The patch of bacterial thymidylate kinase that this nanobody was modelled to cover took in a stretch of beta strand, the faces of neighboring helices and the short loops between them. It offered a mix of hydrophobic side chains, charged groups and exposed backbone.

The target sequence: MNAQFITLDGIDGAGKTTQLNVIRDWFAAQQLPVLFTREPGGTPLGEQLRNILLTPSSQVSLHTEALMMFAARRQHLEDVILPALASGTHVVSDRFTDATFAYQGGGRGLAYDKIQQLEQWVQDDLRPNLTFILDVPLEVSVARIEGSRQKDRFEQEDPAFFARVREAYLQRAQHAPERYAVINSNREKPEVKADIEAVLNRLFNR

The starting nanobody: QVQLQESGGGLVQAGGSLRLSCAASGSITNPNTVGWYRQAPGKQREFVAISAGIVTEYAGSVKGRFTISRDNAKNTVYLQMNSLEPEDTAVYYCNVARRTTAYWGQGTQVTVSA

In silico complex, binder last:
């Protein structure tokens, strides 16, 4: 089996950190080589771009925001994702291009065909083998964000923004159901863990 | 022609330390991803460590004891191995990757005596 490229996505407050730990523990139990990374980020350039993109005071236009996401993503592909896969190491990324379609597209109104053009230019035919979409009701997401003392540029948006982001994720999963696993994260931790493990077991024939 | 030359293996008593080196030459310089794997007699090759970008991962069995690092000026990858155990006895292979291509060294023997 070739090295797998797996991504984890969802609206802010959907519980990604908890489920990344579930995935990490699953790979450790299987004794499979895996590298965990994030976007924007994963490279020195990407982490600098991340800081600019998440800082509330940053003045970034919508087109520039998308271009910066894809700039970080291209560097991340060249330096981390593609070489790790070539070495036989599985990759799990906290966010990837689905987040750009959801946040810059659905949330902020950038035309999807613009994002698709950037996706093709930056990634060629590279797509994740599997994307987890963590889904929670809007009110759960909003409550978790309100508990944060320091909100980033995206967490400061209103509930209508997060509703559009959530819908964009779900629409993407609906159009390519073989590549996506939509996980109801508004359940008890053992139930959510079991669903994630079941998806991983199917992908790796366990 | 890509050439990876491991060195620094040898015999060491349990509890000791070794530092493995892997010098890359030829058509590959400044690899994007560097890593170490090992193979004990009669076992499958297993993952030890990988470094890519700002990310570093270790196998659970070596985490806290082993440290991967690199010196880009010398085009060299290192594995510092501390608190060695007899179960660490293996041939250690360095691995480097650039873009979509991975390369492997010939390996260096590490033997940890009780």
């Amino acid at each position: 089996m070739n090295a797998q490229f797996i991504t984890l996505d969802g609206i802010d407050g959907a519980g990604k950190t908890t489920q990344l730990n579930v995935i990490r523990d699953w790979f450790a139990a299987q004794q499979l080589p895996v590298l965990f990374t994030r976007e924007p980020g994963g490279t020195p350039l990407g982490e600098q771009l991340r800081n600019i993109l998440l800082t509330p005071s940053s003045q970034v236009s919508l087109h520039t925001e998308a271009l910066m996401m894809f700039a970080a993503r291209r560097q991340h592909l060249e330096d981390v994702i593609l070489p790790a896969l070539a070495s036989g190491t599985h990759v799990v990324s906290d966010r990837f291009t689905d987040a750009t379609f959801a946040y810059q597209g659905g949330g902020r109104g950038l035309a999807y065909d613009k994002i698709q053009q950037l996706e093709q230019w930056v990634q060629d035919d590279l797509r994740p083998n599997l994307t987890f979409i963590l889904d929670v009701p809007l009110e759960v997401s909003v409550a978790r964000i309100e508990g944060s003392r320091q909100k980033d540029r995206f967490e400061q948006e209103d509930p209508a923004f997060f509703a559009r982001v959530r819908e964009a994720y779900l629409q993407r999963a609906q159009h390519a159901p073989e590549r996506y696993a939509v996980i109801n994260s508004n359940r008890e931790k053992p139930e959510v863990k079991a669903d994630i493990e079941a998806v991983l077991n199917r992908l790796f024939n366990r | 022609q890509v050439q990876l030359q491991e060195s620094g293996g040898g015999l060491v008593q349990a509890g000791g330390s070794l530092r493995l080196s892997c010098a890359a030459s030829g058509s590959i310089t400044n690899p994007n991803t560097v890593g170490w794997y090992r193979q004990a007699p009669g076992k499958q090759r297993e993952f030890v460590a990988i470094s890519a970008g700002i990310v570093t991962e270790y196998a659970g069995s070596v985490k806290g004891r082993f440290t991967i690092s690199r010196d880009n000026a010398k085009n060299t990858v290192y594995l510092q191995m501390n608190s060695l155990e007899p179960e660490d006895t293996a041939v250690y292979y360095c691995n480097v990757a650039r873009r979509t291509t991975a390369y492997w060294g010939q390996g260096t023997q590490v033997t940890v005596s009780a």

Residues are numbered sequentially along each chain, with no antibody numbering scheme. All structures and binding outcomes here are computational predictions, and none was measured in an experiment.

In the starting model, the nanobody's CDR2 lay along the target's strand around L35 and reached the loop at G42. CDR1 and CDR3 met the helical surface running from target D79 to S87, and the nanobody's framework touched target P33 and T89. Each candidate was compared with the working design, meaning the best one found up to that point.

A102F, in CDR3, was predicted to bind far more weakly. The original alanine had rested against target A86 and S87, and with phenylalanine in its place the complex could not be modelled with confidence. That left no contacts to inspect, but a plausible reading is that a methyl group fitted against the end of this helix where an aromatic ring could not.

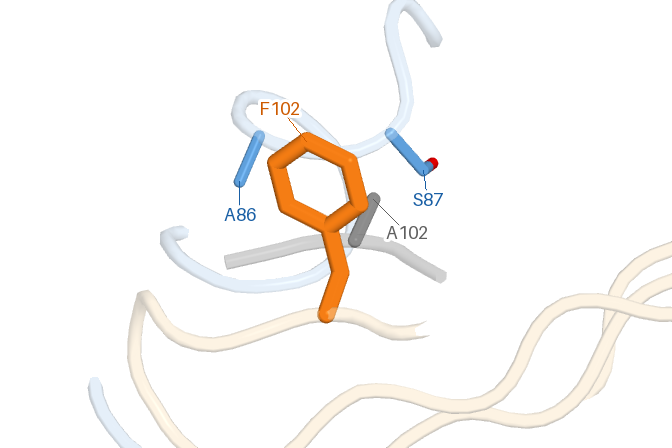
A102F beside target A86 and S87, with the old side chain in gray, the new one in orange and the target's residues in blue. Throughout, dashed lines are the polar contacts of just the one model drawn; the text counts only contacts that most of the models share.

V55W, in CDR2, came out ahead in the prediction. Valine had touched L35 and T37 on the target's strand. Tryptophan kept both, extended to R38 and G42, and formed a hydrogen bond with T37. Nearby, the nanobody's A52 picked up contact with target L35 while its I50 let go of it. An indole offers a broad, flat face and a hydrogen bond donor, which probably suited this partly polar stretch of strand. V55W became part of the working design.

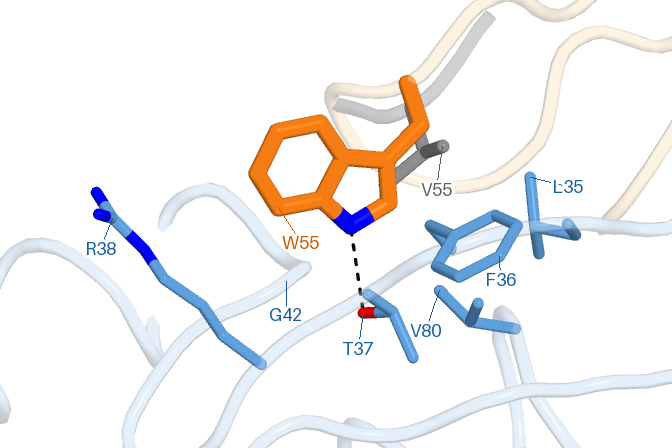
V55W with target L35, T37, R38 and G42.

With I54F, one position earlier in CDR2, predicted affinity fell sharply. Isoleucine had nestled against target G42, T43, P44 and E47, and its backbone had made a hydrogen bond with that of G42. Phenylalanine reached the same residues but lost the bond. The nanobody's A52 also left target L35, and its E57 lost a hydrogen bond to the backbone of target F36. The ring may have been the wrong shape for the site, nudging the rest of CDR2 out of place.

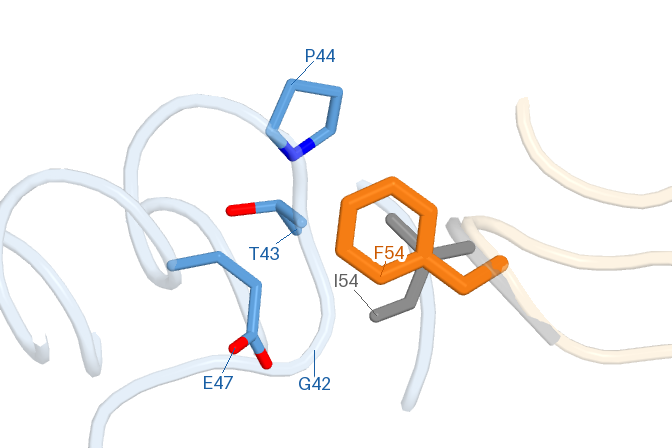
I54F against target G42, T43, P44 and E47.

I50S, at the base of CDR2, was computed to be strongly unfavorable. The isoleucine had bridged target A84 and T89, whereas serine made no lasting contact. The nanobody's N95 gained a hydrogen bond to target S87, but its Y37 lost one to the backbone of that residue, and its E57 came away from target L35 and F36. A small polar side chain probably left a gap where hydrophobic bulk had supported the surrounding contacts.

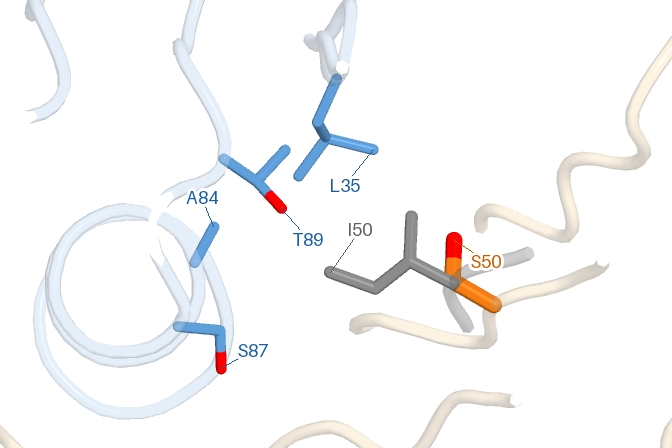
I50S near target L35, A84, S87 and T89.

R99S, in CDR3, left predicted binding about where it was. In the working design the arginine only grazed target E78, L82, P83 and A86, and serine did the same. A new hydrogen bond from the nanobody's T33 to the backbone of target D79 brought no evident benefit. The long, charged side chain seemed to contribute little, and the working design stayed as it was.

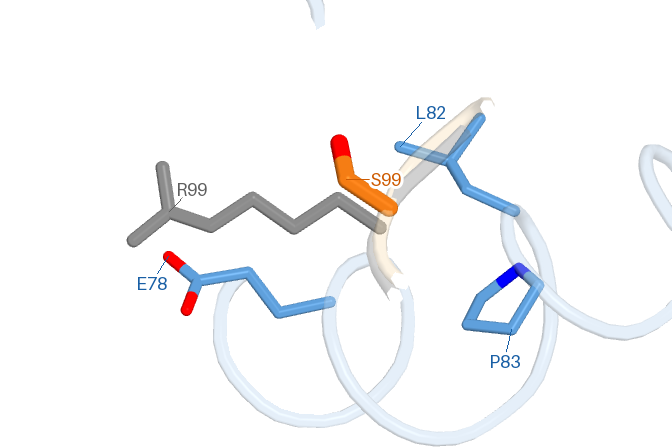
R99S near target E78, L82 and P83.

A97F, also in CDR3, was expected to hurt considerably. Alanine had sat on target P83, and phenylalanine spread over A86 and S87 as well. The bond from the nanobody's T33 to target D79 appeared again. Elsewhere, though, the nanobody's I50, A52 and E57 lost their contacts with target T89, L35 and F36, respectively. The ring may have acted as a wedge, touching more of the helix while lifting CDR2 away from the target.

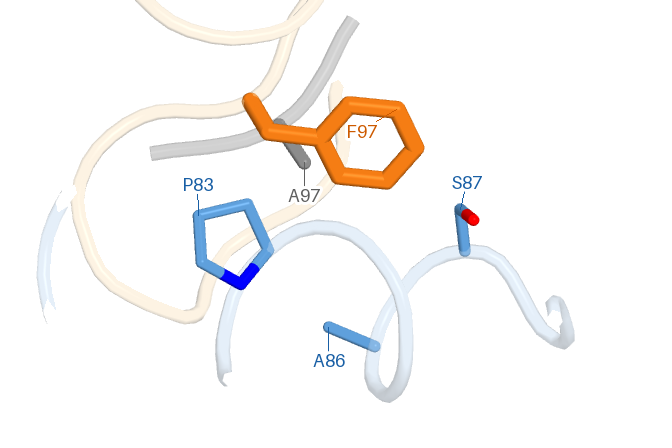
A97F against target P83, A86 and S87.

The combination E57L + T100L + A102V came out behind in the prediction. In CDR2, glutamate 57 had formed a salt bridge with target R24, leaned on L35 and bonded to the backbone of F36. Leucine could make neither polar interaction and only brushed V34 and L35. In CDR3, leucine 100 touched target L82 just as threonine had, and position 102 shifted its contact from target S87 to A86. The nanobody's Y37 and I50 also lost hold of target T89. Removing the carboxylate was a likely cost, but the three mutations were not tested separately.

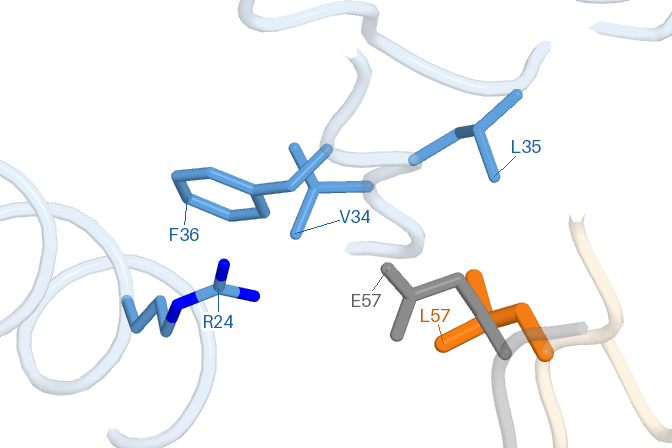
E57L with target R24, V34, L35 and F36.

R99Y made no appreciable difference to predicted affinity. Where arginine had skimmed the surface, tyrosine formed a hydrogen bond with target R74 and lay against E78 and L82. The nanobody's N95 also gained a bond to target S87. The contacts looked richer and did not explain the flat result, although interactions at an exposed rim may gain little over those with water. The mutation was not kept.

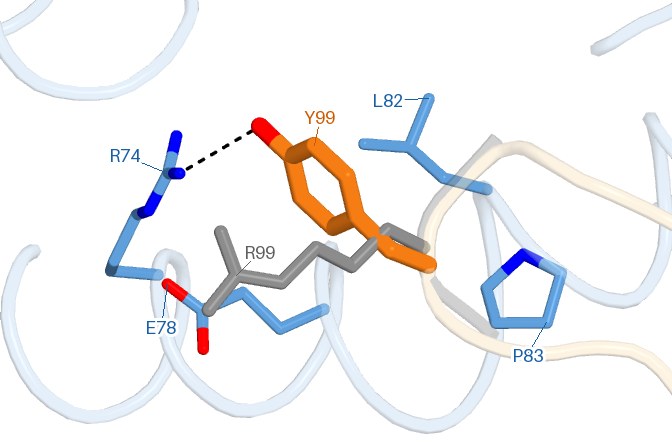
R99Y with target R74, E78, L82 and P83.

For A102Q, the prediction was much weaker binding. Glutamine traded the alanine's contact with target S87 for a hydrogen bond to the backbone of A86. Together with the phenylalanine result, this suggested that the position had little tolerance for a large side chain, whether polar or hydrophobic, and that a new hydrogen bond could not make up for a poor fit.

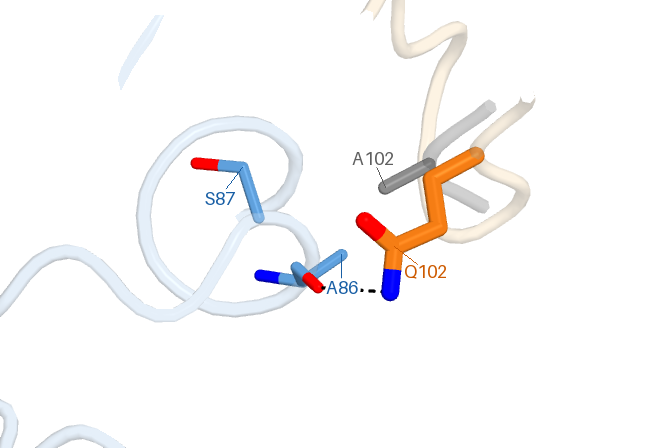
A102Q beside target A86 and S87.

T33V + W55F + E57D was computed to be unfavorable. In CDR1, valine 33 kept the threonine's contact with target P83 and added A84. Phenylalanine 55 still covered target T37, R38 and G42, but it no longer reached L35 and had no donor for the bond to T37. Aspartate 57 preserved the glutamate's interactions, including the salt bridge to target R24. The nanobody's Y37 lost its bond to target S87, and its I50 left target A84. Losing the indole was a reasonable suspect, though the blame could not be assigned to any one mutation.

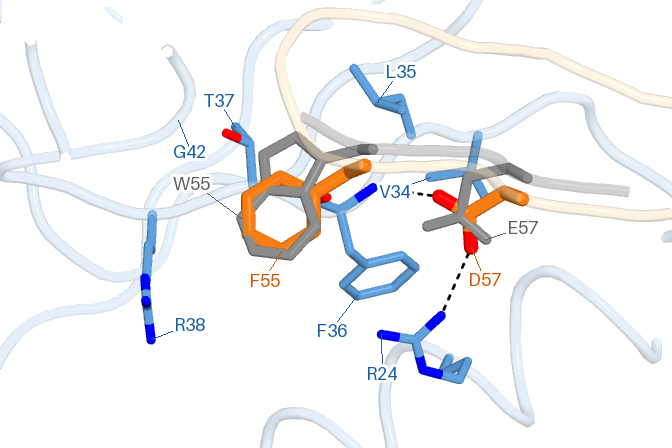
W55F and E57D with target R24, L35, F36, T37, R38 and G42.

I54T was predicted to weaken binding greatly. The isoleucine's fit against target G42, T43, P44 and E47 gave way to a complex with no reliable modelled arrangement. Threonine is branched like isoleucine, but smaller and more polar. Since the larger phenylalanine had also fared badly, this site appeared to need an aliphatic side chain of about isoleucine's size and shape.

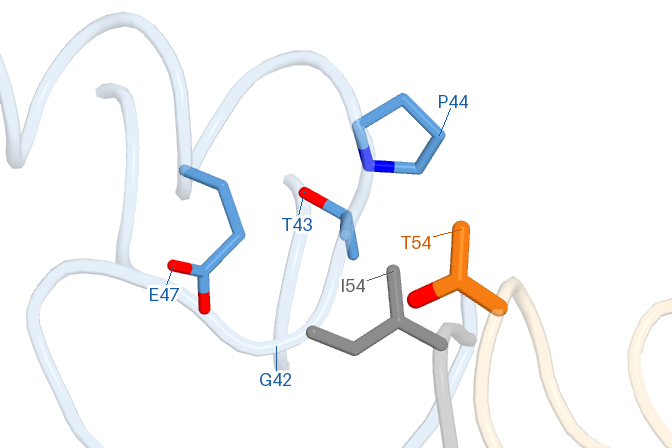
I54T near target G42, T43, P44 and E47.

R99Q came out level with the working design in the prediction and was not adopted. Glutamine made the same glancing contact with target E78, L82, P83 and A86 as arginine, while the nanobody's I50 lost touch with target A84. Small, aromatic and amide replacements had now all performed about like arginine, suggesting that little depended on this side chain.

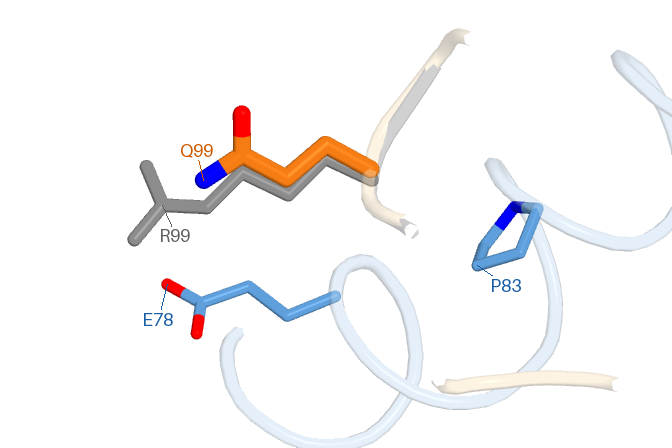
R99Q near target E78 and P83.

N32S, in CDR1, was predicted to bind more tightly. Asparagine had hydrogen bonded to target D79 and touched both D79 and P83. Serine stayed against D79 and bonded to its backbone. The nanobody's T33 gained a bond to that backbone too, and its N95 gained one to target S87, although its E57 lost the bond to target F36. The shorter side chain may have let CDR1 settle more comfortably on the helix. N32S joined V55W in the working design.

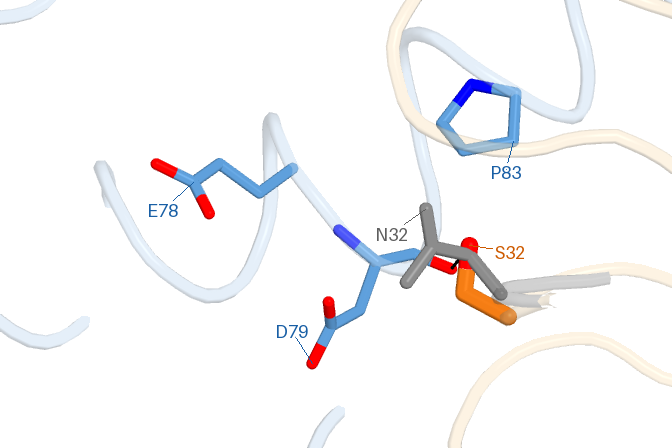
N32S with target E78, D79 and P83.

T101K, in CDR3, was computed to be roughly neutral. Threonine had only a passing contact with target A86, and so did lysine. The added positive charge found no partner, as might be expected at the edge of an interface, and the mutation was left out.

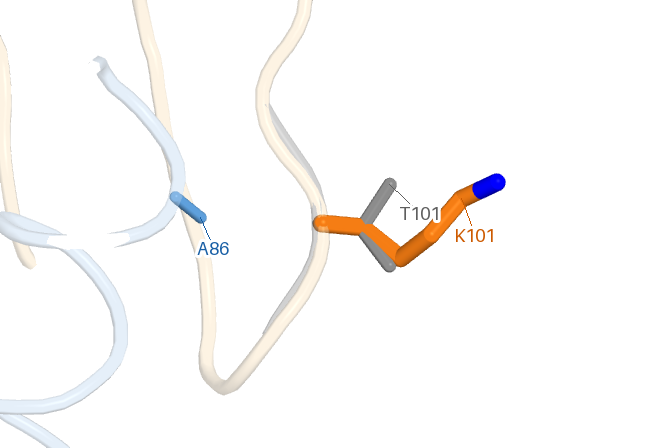
T101K near target A86.

With P31A + T33V + G53S, predicted affinity rose. In CDR2, glycine 53 had only skirted the target, whereas serine hydrogen bonded to the backbone of target G42 and rested on T43. In CDR1, alanine 31 came lightly against target E78, D79 and P83, where proline had made no lasting contact. Valine 33 stayed on target P83 but gave up the threonine's bond to D79. The nanobody's S32 also lost its hold on target D79, and its I54 lost the backbone bond to target G42, while its E57 regained the bond to target F36.

Serine 53 thus seemed to take over the bond to the target's loop, but it could not be given sole credit. T33V had now appeared in both a losing and a winning combination, so its own effect remained unknown. All three mutations entered the working design.

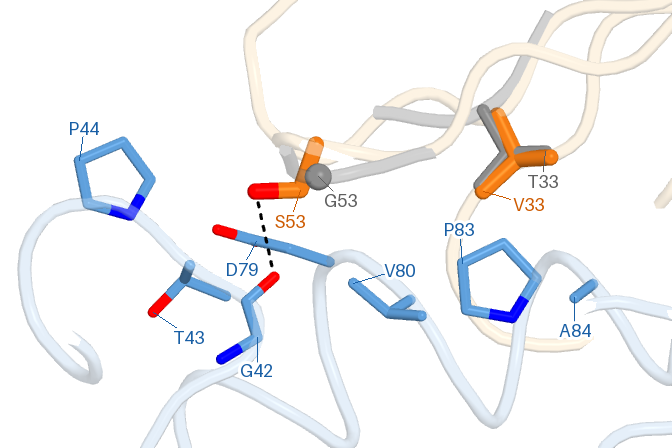
T33V and G53S with target G42, T43, D79, P83 and A84.

S53R was expected to hurt badly. Serine had fitted against target T43 and bonded to the backbone of G42, and with arginine there the prediction produced no trustworthy complex. A position that had accommodated glycine and serine probably lacked room for such a long, charged side chain, so the serine stayed.

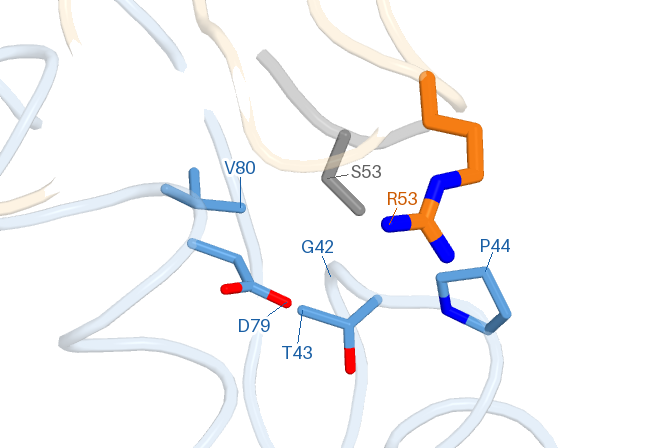
S53R near target G42, T43, P44, D79 and V80.

The best design overall carried P31A + N32S + T33V + G53S + V55W. It was predicted to bind far more tightly than the starting nanobody, and its interface was modelled with confidence.

Its sequence: QVQLQESGGGLVQAGGSLRLSCAASGSITNASVVGWYRQAPGKQREFVAISASIWTEYAGSVKGRFTISRDNAKNTVYLQMNSLEPEDTAVYYCNVARRTTAYWGQGTQVTVSA

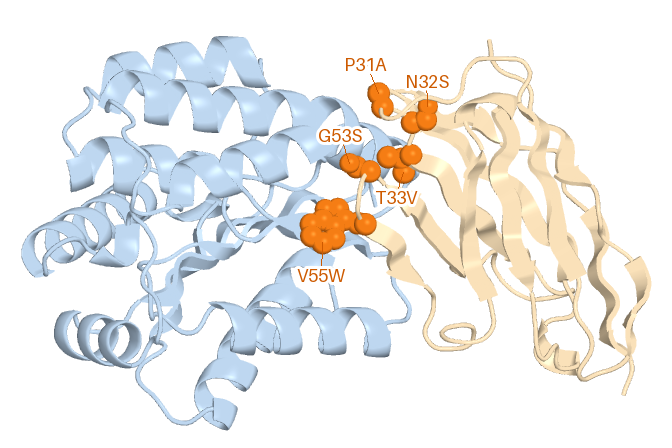
The whole final complex, with the target in pale blue, the nanobody in pale orange and the side chains that differ from the start as orange spheres.

For this target, the predictions favored an interface carried mainly by CDR2. They preferred isoleucine at nanobody position 50, against target L35 and T89 in the final model, and isoleucine at 54, against the target's G42 to P44 loop and E47. Position 55 did best with tryptophan, which covered the strand and bonded to target T37. An acidic residue at 57 facing target R24 and a small serine at 53 facing target G42 belonged to the favored arrangement, though the evidence for them came partly from combined mutations. The framework's Y37 and F47, which were never varied, added contacts with target S87, T89 and P33.

Along the target's helix from D79 to S87, the predictions favored compact side chains on the nanobody: serine at 32 and alanine at 97 and 102, with valine at 33 accepted in combination. Positions 99 and 101 were indifferent to the replacements tried. The changes to avoid were added bulk at 53, 97 or 102, an aromatic ring at 54, and a small polar residue in place of either isoleucine.